# Designing an antibody Fv against a HigB family toxin

The target is a cyanobacterial HigB family toxin from a type II toxin-antitoxin system. Its binding site combines the N-terminal strand, two helical stretches and a loop with its flanking strands.

Target sequence: MHLISVGKLIKAAAQYPNTVEIVKNFAKKVENSNWRNLIDVQADYPSAEAVGRFTVFNIKGNRYRLILAIDYESQVASFKYFLNHADYSKDEWKNDPHY

Starting Fv: VH: EVQLQQSGAELVKPGASVKLSCTASGFDDDDDHVHWVKQRPEQGLEWIGRINTLLGTSKYDPKFQGKATITADTSSNTAYLQLSSLTSEDTAVYYCARDDDLFYWGQGTTLTVSS VL: DIVLTQSQKFMSTSVGDRVSVTCKASQNVRNRLAWYQQKPGQSPKALIYSATNRRSGVPDRFTGSGSGTDFTLTISNVQSEDLAEYFCQQDLGMTITFGGGTKLEIK

Numbering runs sequentially along each chain, with no antibody scheme. Every structure and binding change here is predicted by a model rather than measured.

At the start, heavy-chain CDR-H1 meets target H2, I4, K8 and E31, while CDR-H2 covers target V6, A27, K28 and E31. The light chain mainly faces target D71, E73 and S74. The starting design is our first running best.

## Step 1: heavy-chain D29→G/T57→W

The bottom line is much poorer predicted binding. Heavy-chain D29 only grazes target G7, whereas T57 rests against target K28 and hydrogen-bonds to E31. The variant cannot be placed reliably, so its contacts are unknown. Tryptophan may be too bulky to replace threonine, though glycine could also loosen CDR-H1.

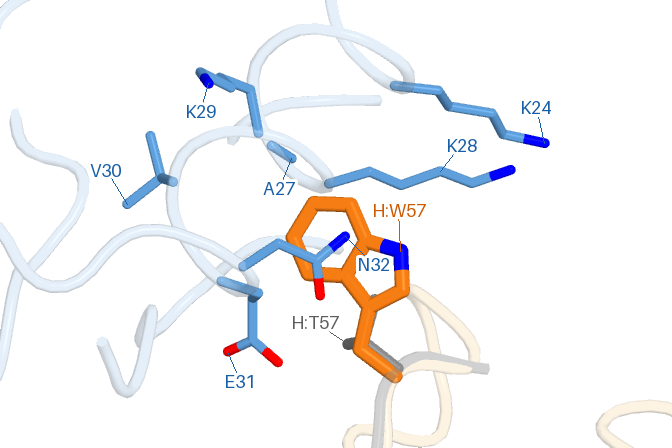
Heavy-chain T57→W is laid onto the earlier pose near target K28 and E31, with the old side chain gray, the new one orange and target residues blue. The close-ups each come from a single predicted structure, whose polar contacts are dashed; only those that persist from model to model count as bonds in the text.

## Step 2: heavy-chain H33→K, light-chain M94→L

According to the prediction, this variant binds worse than the running best. Heavy-chain H33 hydrogen-bonds to target H2 and E31; lysine trades both bonds for one to the target L3 backbone. In CDR-L3, light-chain M94 touches target H2, while leucine only brushes Q75. Contacts gained elsewhere, including heavy-chain L54 with target I10, apparently do not compensate.

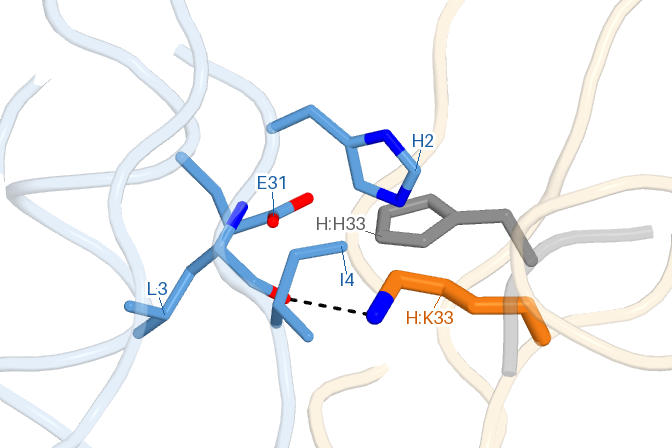
Heavy-chain H33→K is shown with target H2, L3 and E31.

## Step 3: heavy-chain D29→Q/N52→Y

Predicted binding strength seems far lower than for the running best. Heavy-chain N52 lies against target E31, and D29 is peripheral. No dependable complex emerges. A tyrosine ring might crowd CDR-H2 against the helix, but the two changes cannot be separated.

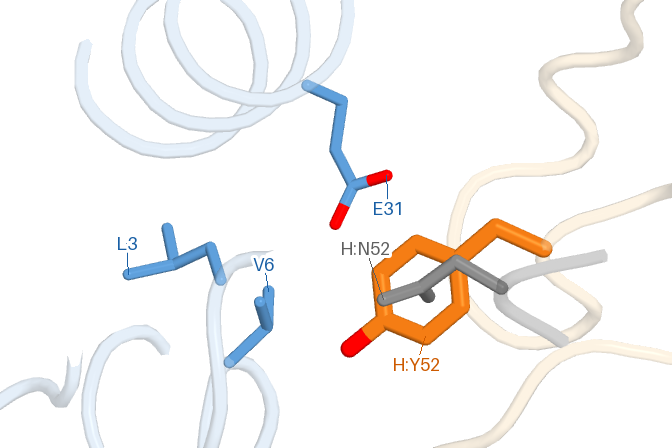
Heavy-chain N52→Y is shown with target L3, V6 and E31.

## Step 4: heavy-chain T57→Y, light-chain R32→G

The verdict here is a large predicted loss of binding, with the variant's position unresolved. A second aromatic residue displaces the heavy-chain threonine that bonds to target E31. Glycine also removes the CDR-L1 side chain that leans on target S74, so either loss could matter.

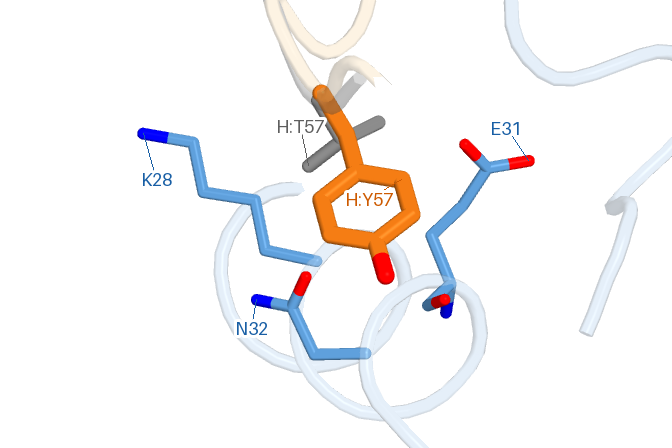
Heavy-chain T57→Y is laid onto the earlier pose near target K28, E31 and N32.

## Step 5: heavy-chain D31→E/H33→Y

The model has this variant binding far worse than the running best. Heavy-chain D31 contacts target I4, and H33 links target H2 and E31. The new arrangement is uncertain. Glutamate keeps the charge but adds length, while tyrosine probably cannot reproduce the hydrogen-bond geometry of histidine's compact ring.

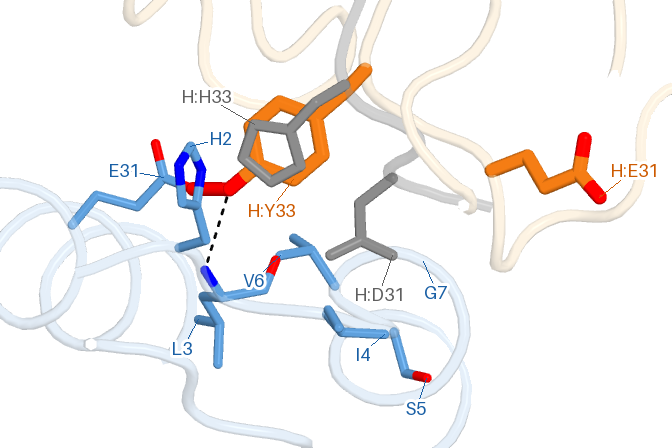
Heavy-chain D31→E/H33→Y is shown with target H2, I4 and E31.

## Step 6: heavy-chain D29→N, light-chain R30→N

Modelled binding looks much weaker than for the running best, and the Fv finds no convincing orientation. Light-chain R30, in CDR-L1, forms salt bridges with target D71 and E73. Short, neutral asparagine cannot do that, which seems a likelier cause than the change at peripheral heavy-chain D29.

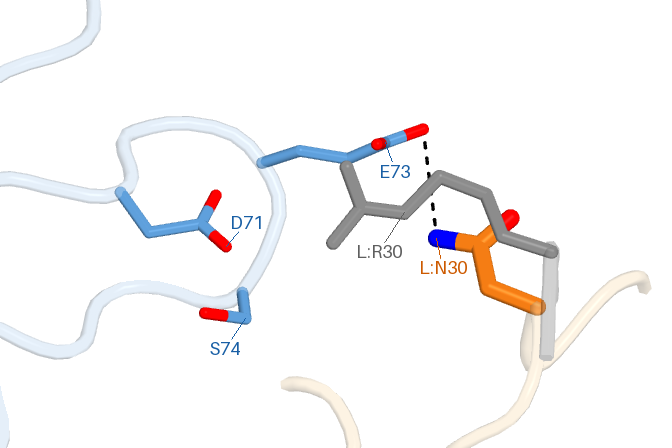
Light-chain R30→N is shown with target D71, E73 and S74.

## Step 7: heavy-chain T57→K, light-chain G93→N

The upshot is sharply poorer predicted binding, without a trustworthy structure. Lysine could in principle pair with target E31, but it also brings positive charge near target K28. Light-chain G93 makes a backbone hydrogen bond with target S74, and adding a side chain might disturb it. All three heavy-chain T57 replacements are larger than threonine, suggesting limited room, although each has a partner change.

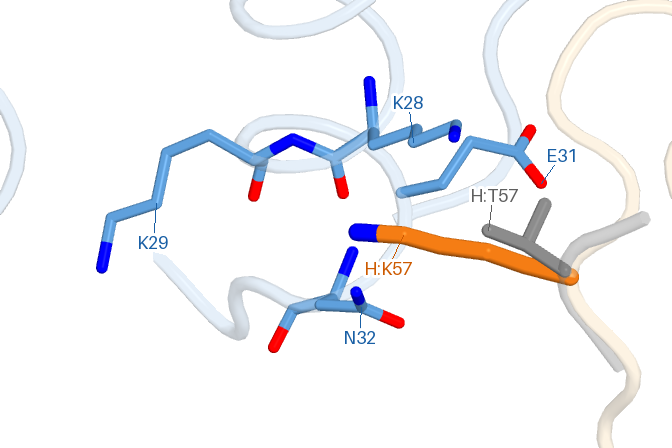
Heavy-chain T57→K is laid onto the earlier pose near target K28 and E31.

## Step 8: light-chain L92→M/I96→V

According to the prediction, this variant binds better than the running best, and both CDR-L3 changes are carried forward. Light-chain L92 touches target E73; methionine reaches S74 as well, perhaps because its unbranched chain follows the loop more easily. Neither residue at light-chain 96 keeps a stable target contact, so any contribution is probably indirect.

The wider interface shifts too. Heavy-chain D32 gains a hydrogen bond to the target G7 backbone, while heavy-chain R50 gives up its salt bridge with target E31 and settles against H2.

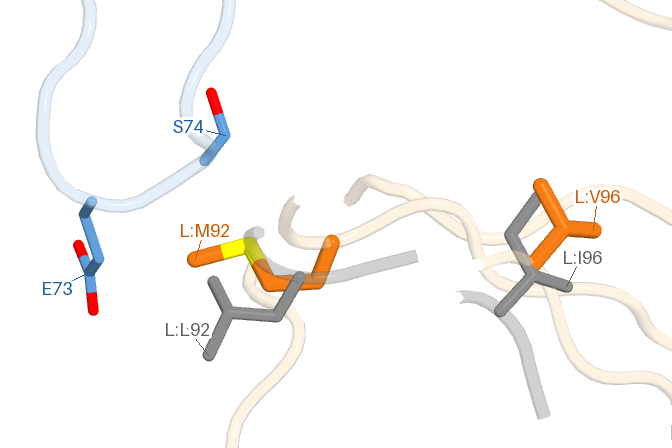
Light-chain L92→M/I96→V is shown with target E73 and S74.

## Step 9: heavy-chain D30→T, light-chain M92→F

Predicted binding strength seems lower than for the new running best. Heavy-chain D30 now forms salt bridges with target K8 and K11; threonine touches G7 and K8 but has no charge to offer. Light-chain F92 retains the contacts with target E73 and S74, though light-chain R32 loses S74. The missing charge pairs are a plausible cause.

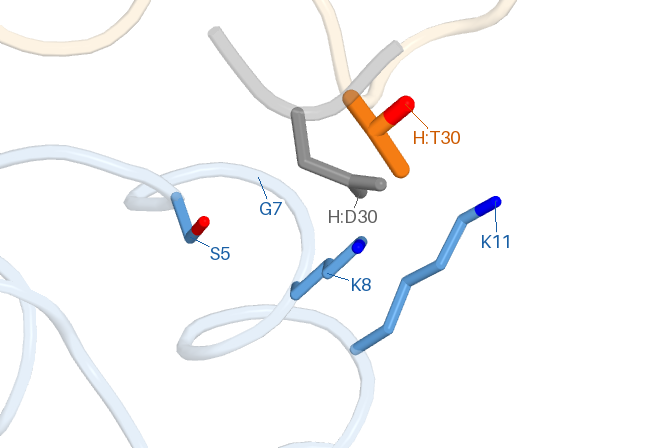
Heavy-chain D30→T is shown with target G7, K8 and K11.

## Step 10: heavy-chain H33→Y/L55→D

The bottom line is a steep fall in predicted binding, with no settled binding mode. Heavy-chain L55 nestles against target V6, K24, A27 and K28. Despite those lysines, the patch likely favors a nonpolar residue, since burying aspartate is costly. Tyrosine also replaces the heavy-chain histidine that bonds to target E31, so the blame may be shared.

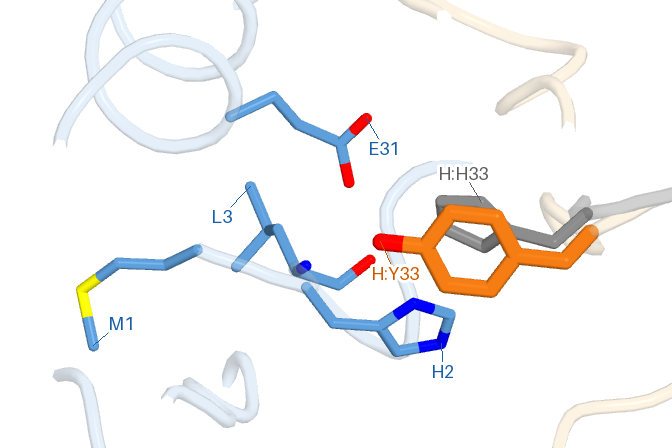
Heavy-chain H33→Y is laid onto the earlier pose near target H2 and E31.

## Step 11: heavy-chain R50→Y, light-chain R30→T

This variant is predicted to bind far worse than the running best. In CDR-H2, heavy-chain Y50 touches target H2 just as arginine does. Light-chain T30 reaches target E73 but forfeits both salt bridges, suggesting that mere contact is not enough at this acidic patch.

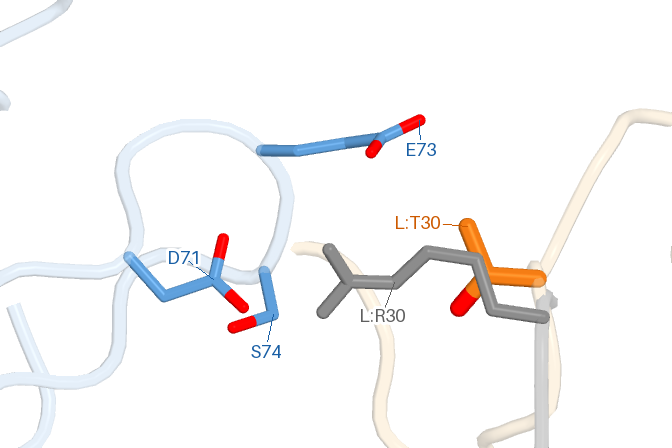
Light-chain R30→T is shown with target D71, E73 and S74.

## Step 12: heavy-chain D32→N, light-chain R32→F

Computed binding appears weaker than for the running best. Heavy-chain N32 loses aspartate's hydrogen bond to the target G7 backbone. Light-chain F32 still meets target S74 but removes a positive charge near the acidic patch. Elsewhere, heavy-chain R50 regains its salt bridge with target E31, while light-chain M92 loses target S74. These mixed shifts give no clear explanation.

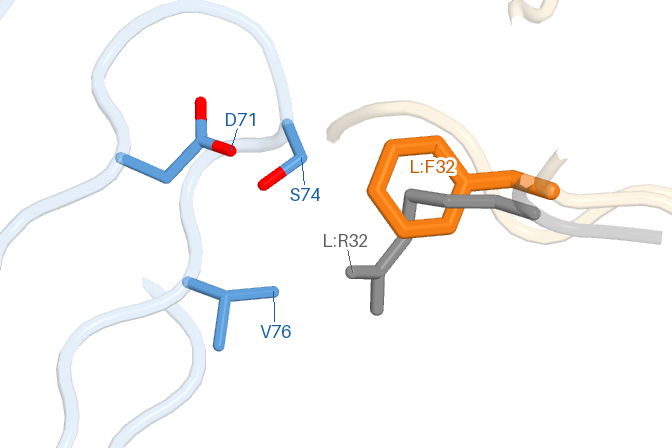
Light-chain R32→F is shown with target D71, S74 and V76.

## Step 13: heavy-chain L54→I, light-chain R30→D

The result is much poorer predicted binding. In CDR-H2, heavy-chain L54 touches target V6 and I10, whereas isoleucine reaches only V6. Light-chain D30 replaces two salt bridges with a negative charge close to target E73. That repulsion is probably the greater cost.

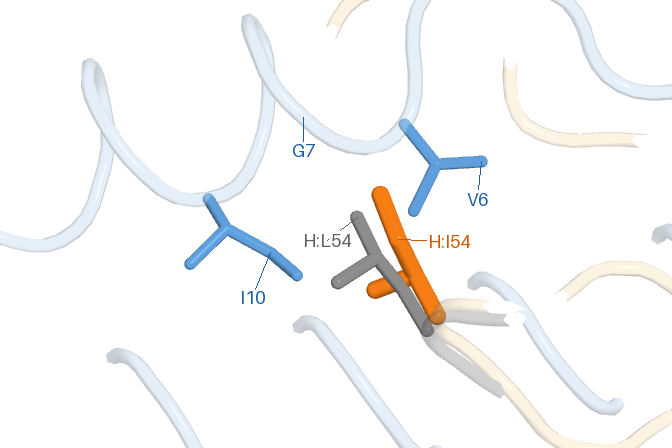
Heavy-chain L54→I is shown with target V6, G7 and I10.

## Step 14: heavy-chain D30→A, light-chain R30→K

The prediction has this variant binding worse than the running best. Light-chain K30 preserves the salt bridges with target D71 and E73. Heavy-chain A30 still touches target K8 but cannot pair with K8 or K11, and heavy-chain D32 loses its bond to target G7. As in step 9, removing the aspartate may explain the decline.

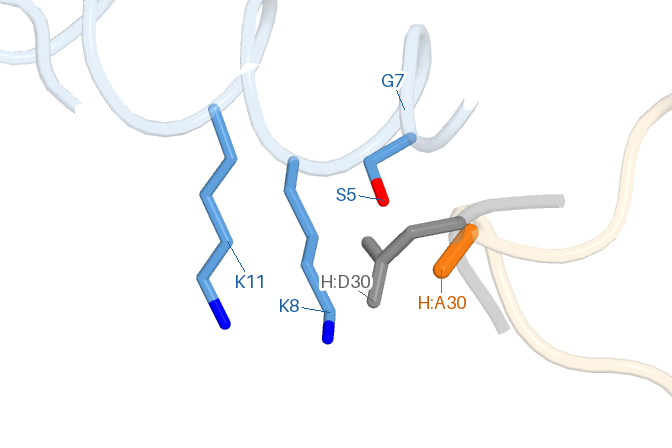
Heavy-chain D30→A is shown with target G7, K8 and K11.

## Step 15: heavy-chain N52→Y, light-chain R30→N

Predicted binding strength seems far below that of the running best, and the model cannot dock the variant with confidence. Heavy-chain N52 now only skims target L3, V6 and E31, yet tyrosine may still be too large for that space. Light-chain N30 again lacks the charge to pair with target D71 and E73.

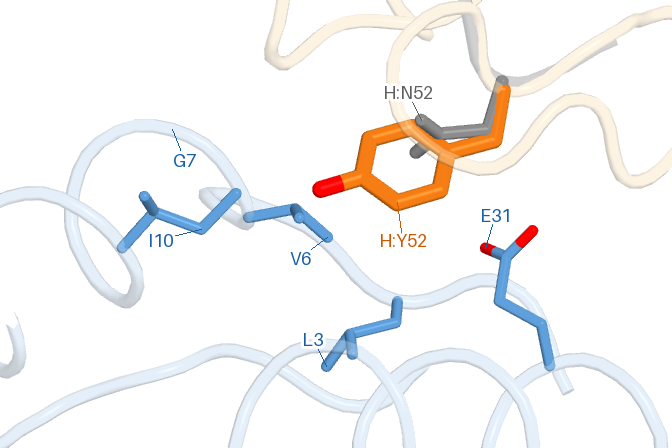
Heavy-chain N52→Y is laid onto the earlier pose near target L3, V6 and E31.

## Step 16: heavy-chain D32→P, light-chain M94→N

The bottom line is improved predicted binding, and both changes join the running best. Light-chain N94 keeps the contacts that methionine now makes with target M1 and Q75, and adds a backbone-to-backbone hydrogen bond with target S74.

Heavy-chain P32 gives up the bond to target G7 and has no persistent contact of its own. However, heavy-chain D31 gains a hydrogen bond to the target S5 backbone, and heavy-chain N52 returns to target E31. Proline may hold CDR-H1 in a useful shape, though neither change is tested alone.

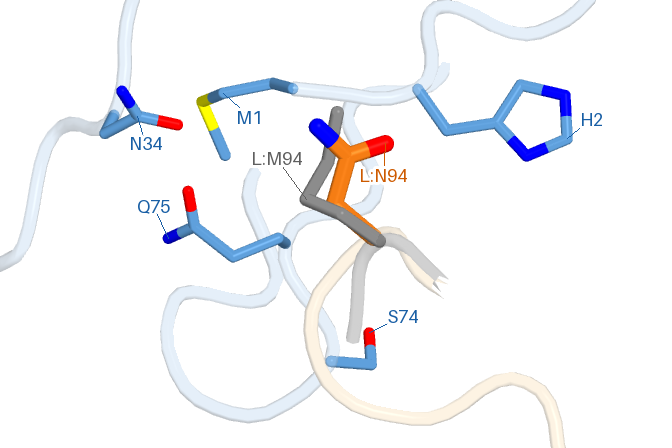
Light-chain M94→N is shown with target M1, S74 and Q75.

## The resulting design

The best design overall carries heavy-chain D32→P and light-chain L92→M/M94→N/I96→V. It is predicted to bind far better than the start, with a confidently modelled interface.

Final Fv: VH: EVQLQQSGAELVKPGASVKLSCTASGFDDDDPHVHWVKQRPEQGLEWIGRINTLLGTSKYDPKFQGKATITADTSSNTAYLQLSSLTSEDTAVYYCARDDDLFYWGQGTTLTVSS VL: DIVLTQSQKFMSTSVGDRVSVTCKASQNVRNRLAWYQQKPGQSPKALIYSATNRRSGVPDRFTGSGSGTDFTLTISNVQSEDLAEYFCQQDMGNTVTFGGGTKLEIK

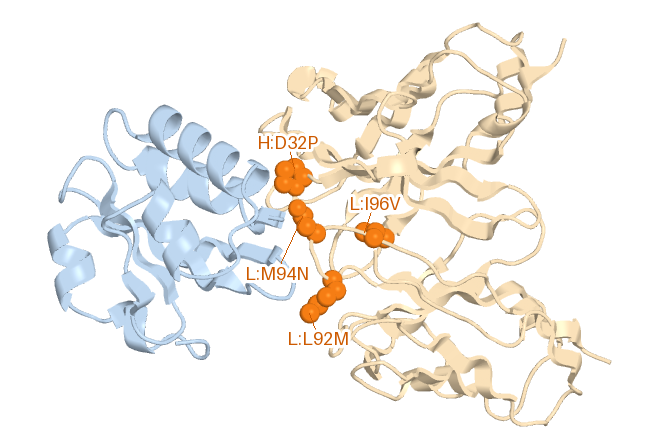
The final complex shows the target in pale blue, the binder in pale orange and the side chains that differ from the start as orange spheres.

## What this target wants

Since all changes come in pairs, preferences at single positions are inferences.

On the light chain, the predictions favor a positive residue at 30, ideally arginine, facing target D71 and E73; neutral or acidic replacements are best avoided. They also favor R32 beside target S74, and a CDR-L3 that follows that loop, with flexible M92 against it and G93 and N94 bonding through their backbones.

On the heavy chain, they favor H33 between target H2 and E31, compact polar N52 and T57 near target E31, and nonpolar L55 on the target V6/A27 patch. Avoid long or bulky replacements at 33, 52 and 57, and an acid at 55. Aspartate is preferred at heavy-chain 30, beside target K8, although in the final model it contributes close contact and backbone bonds to target V6 and G7 rather than salt bridges. With proline at heavy-chain 32, the predictions favor a CDR-H1 that hydrogen-bonds along the target backbone from S5 to G7.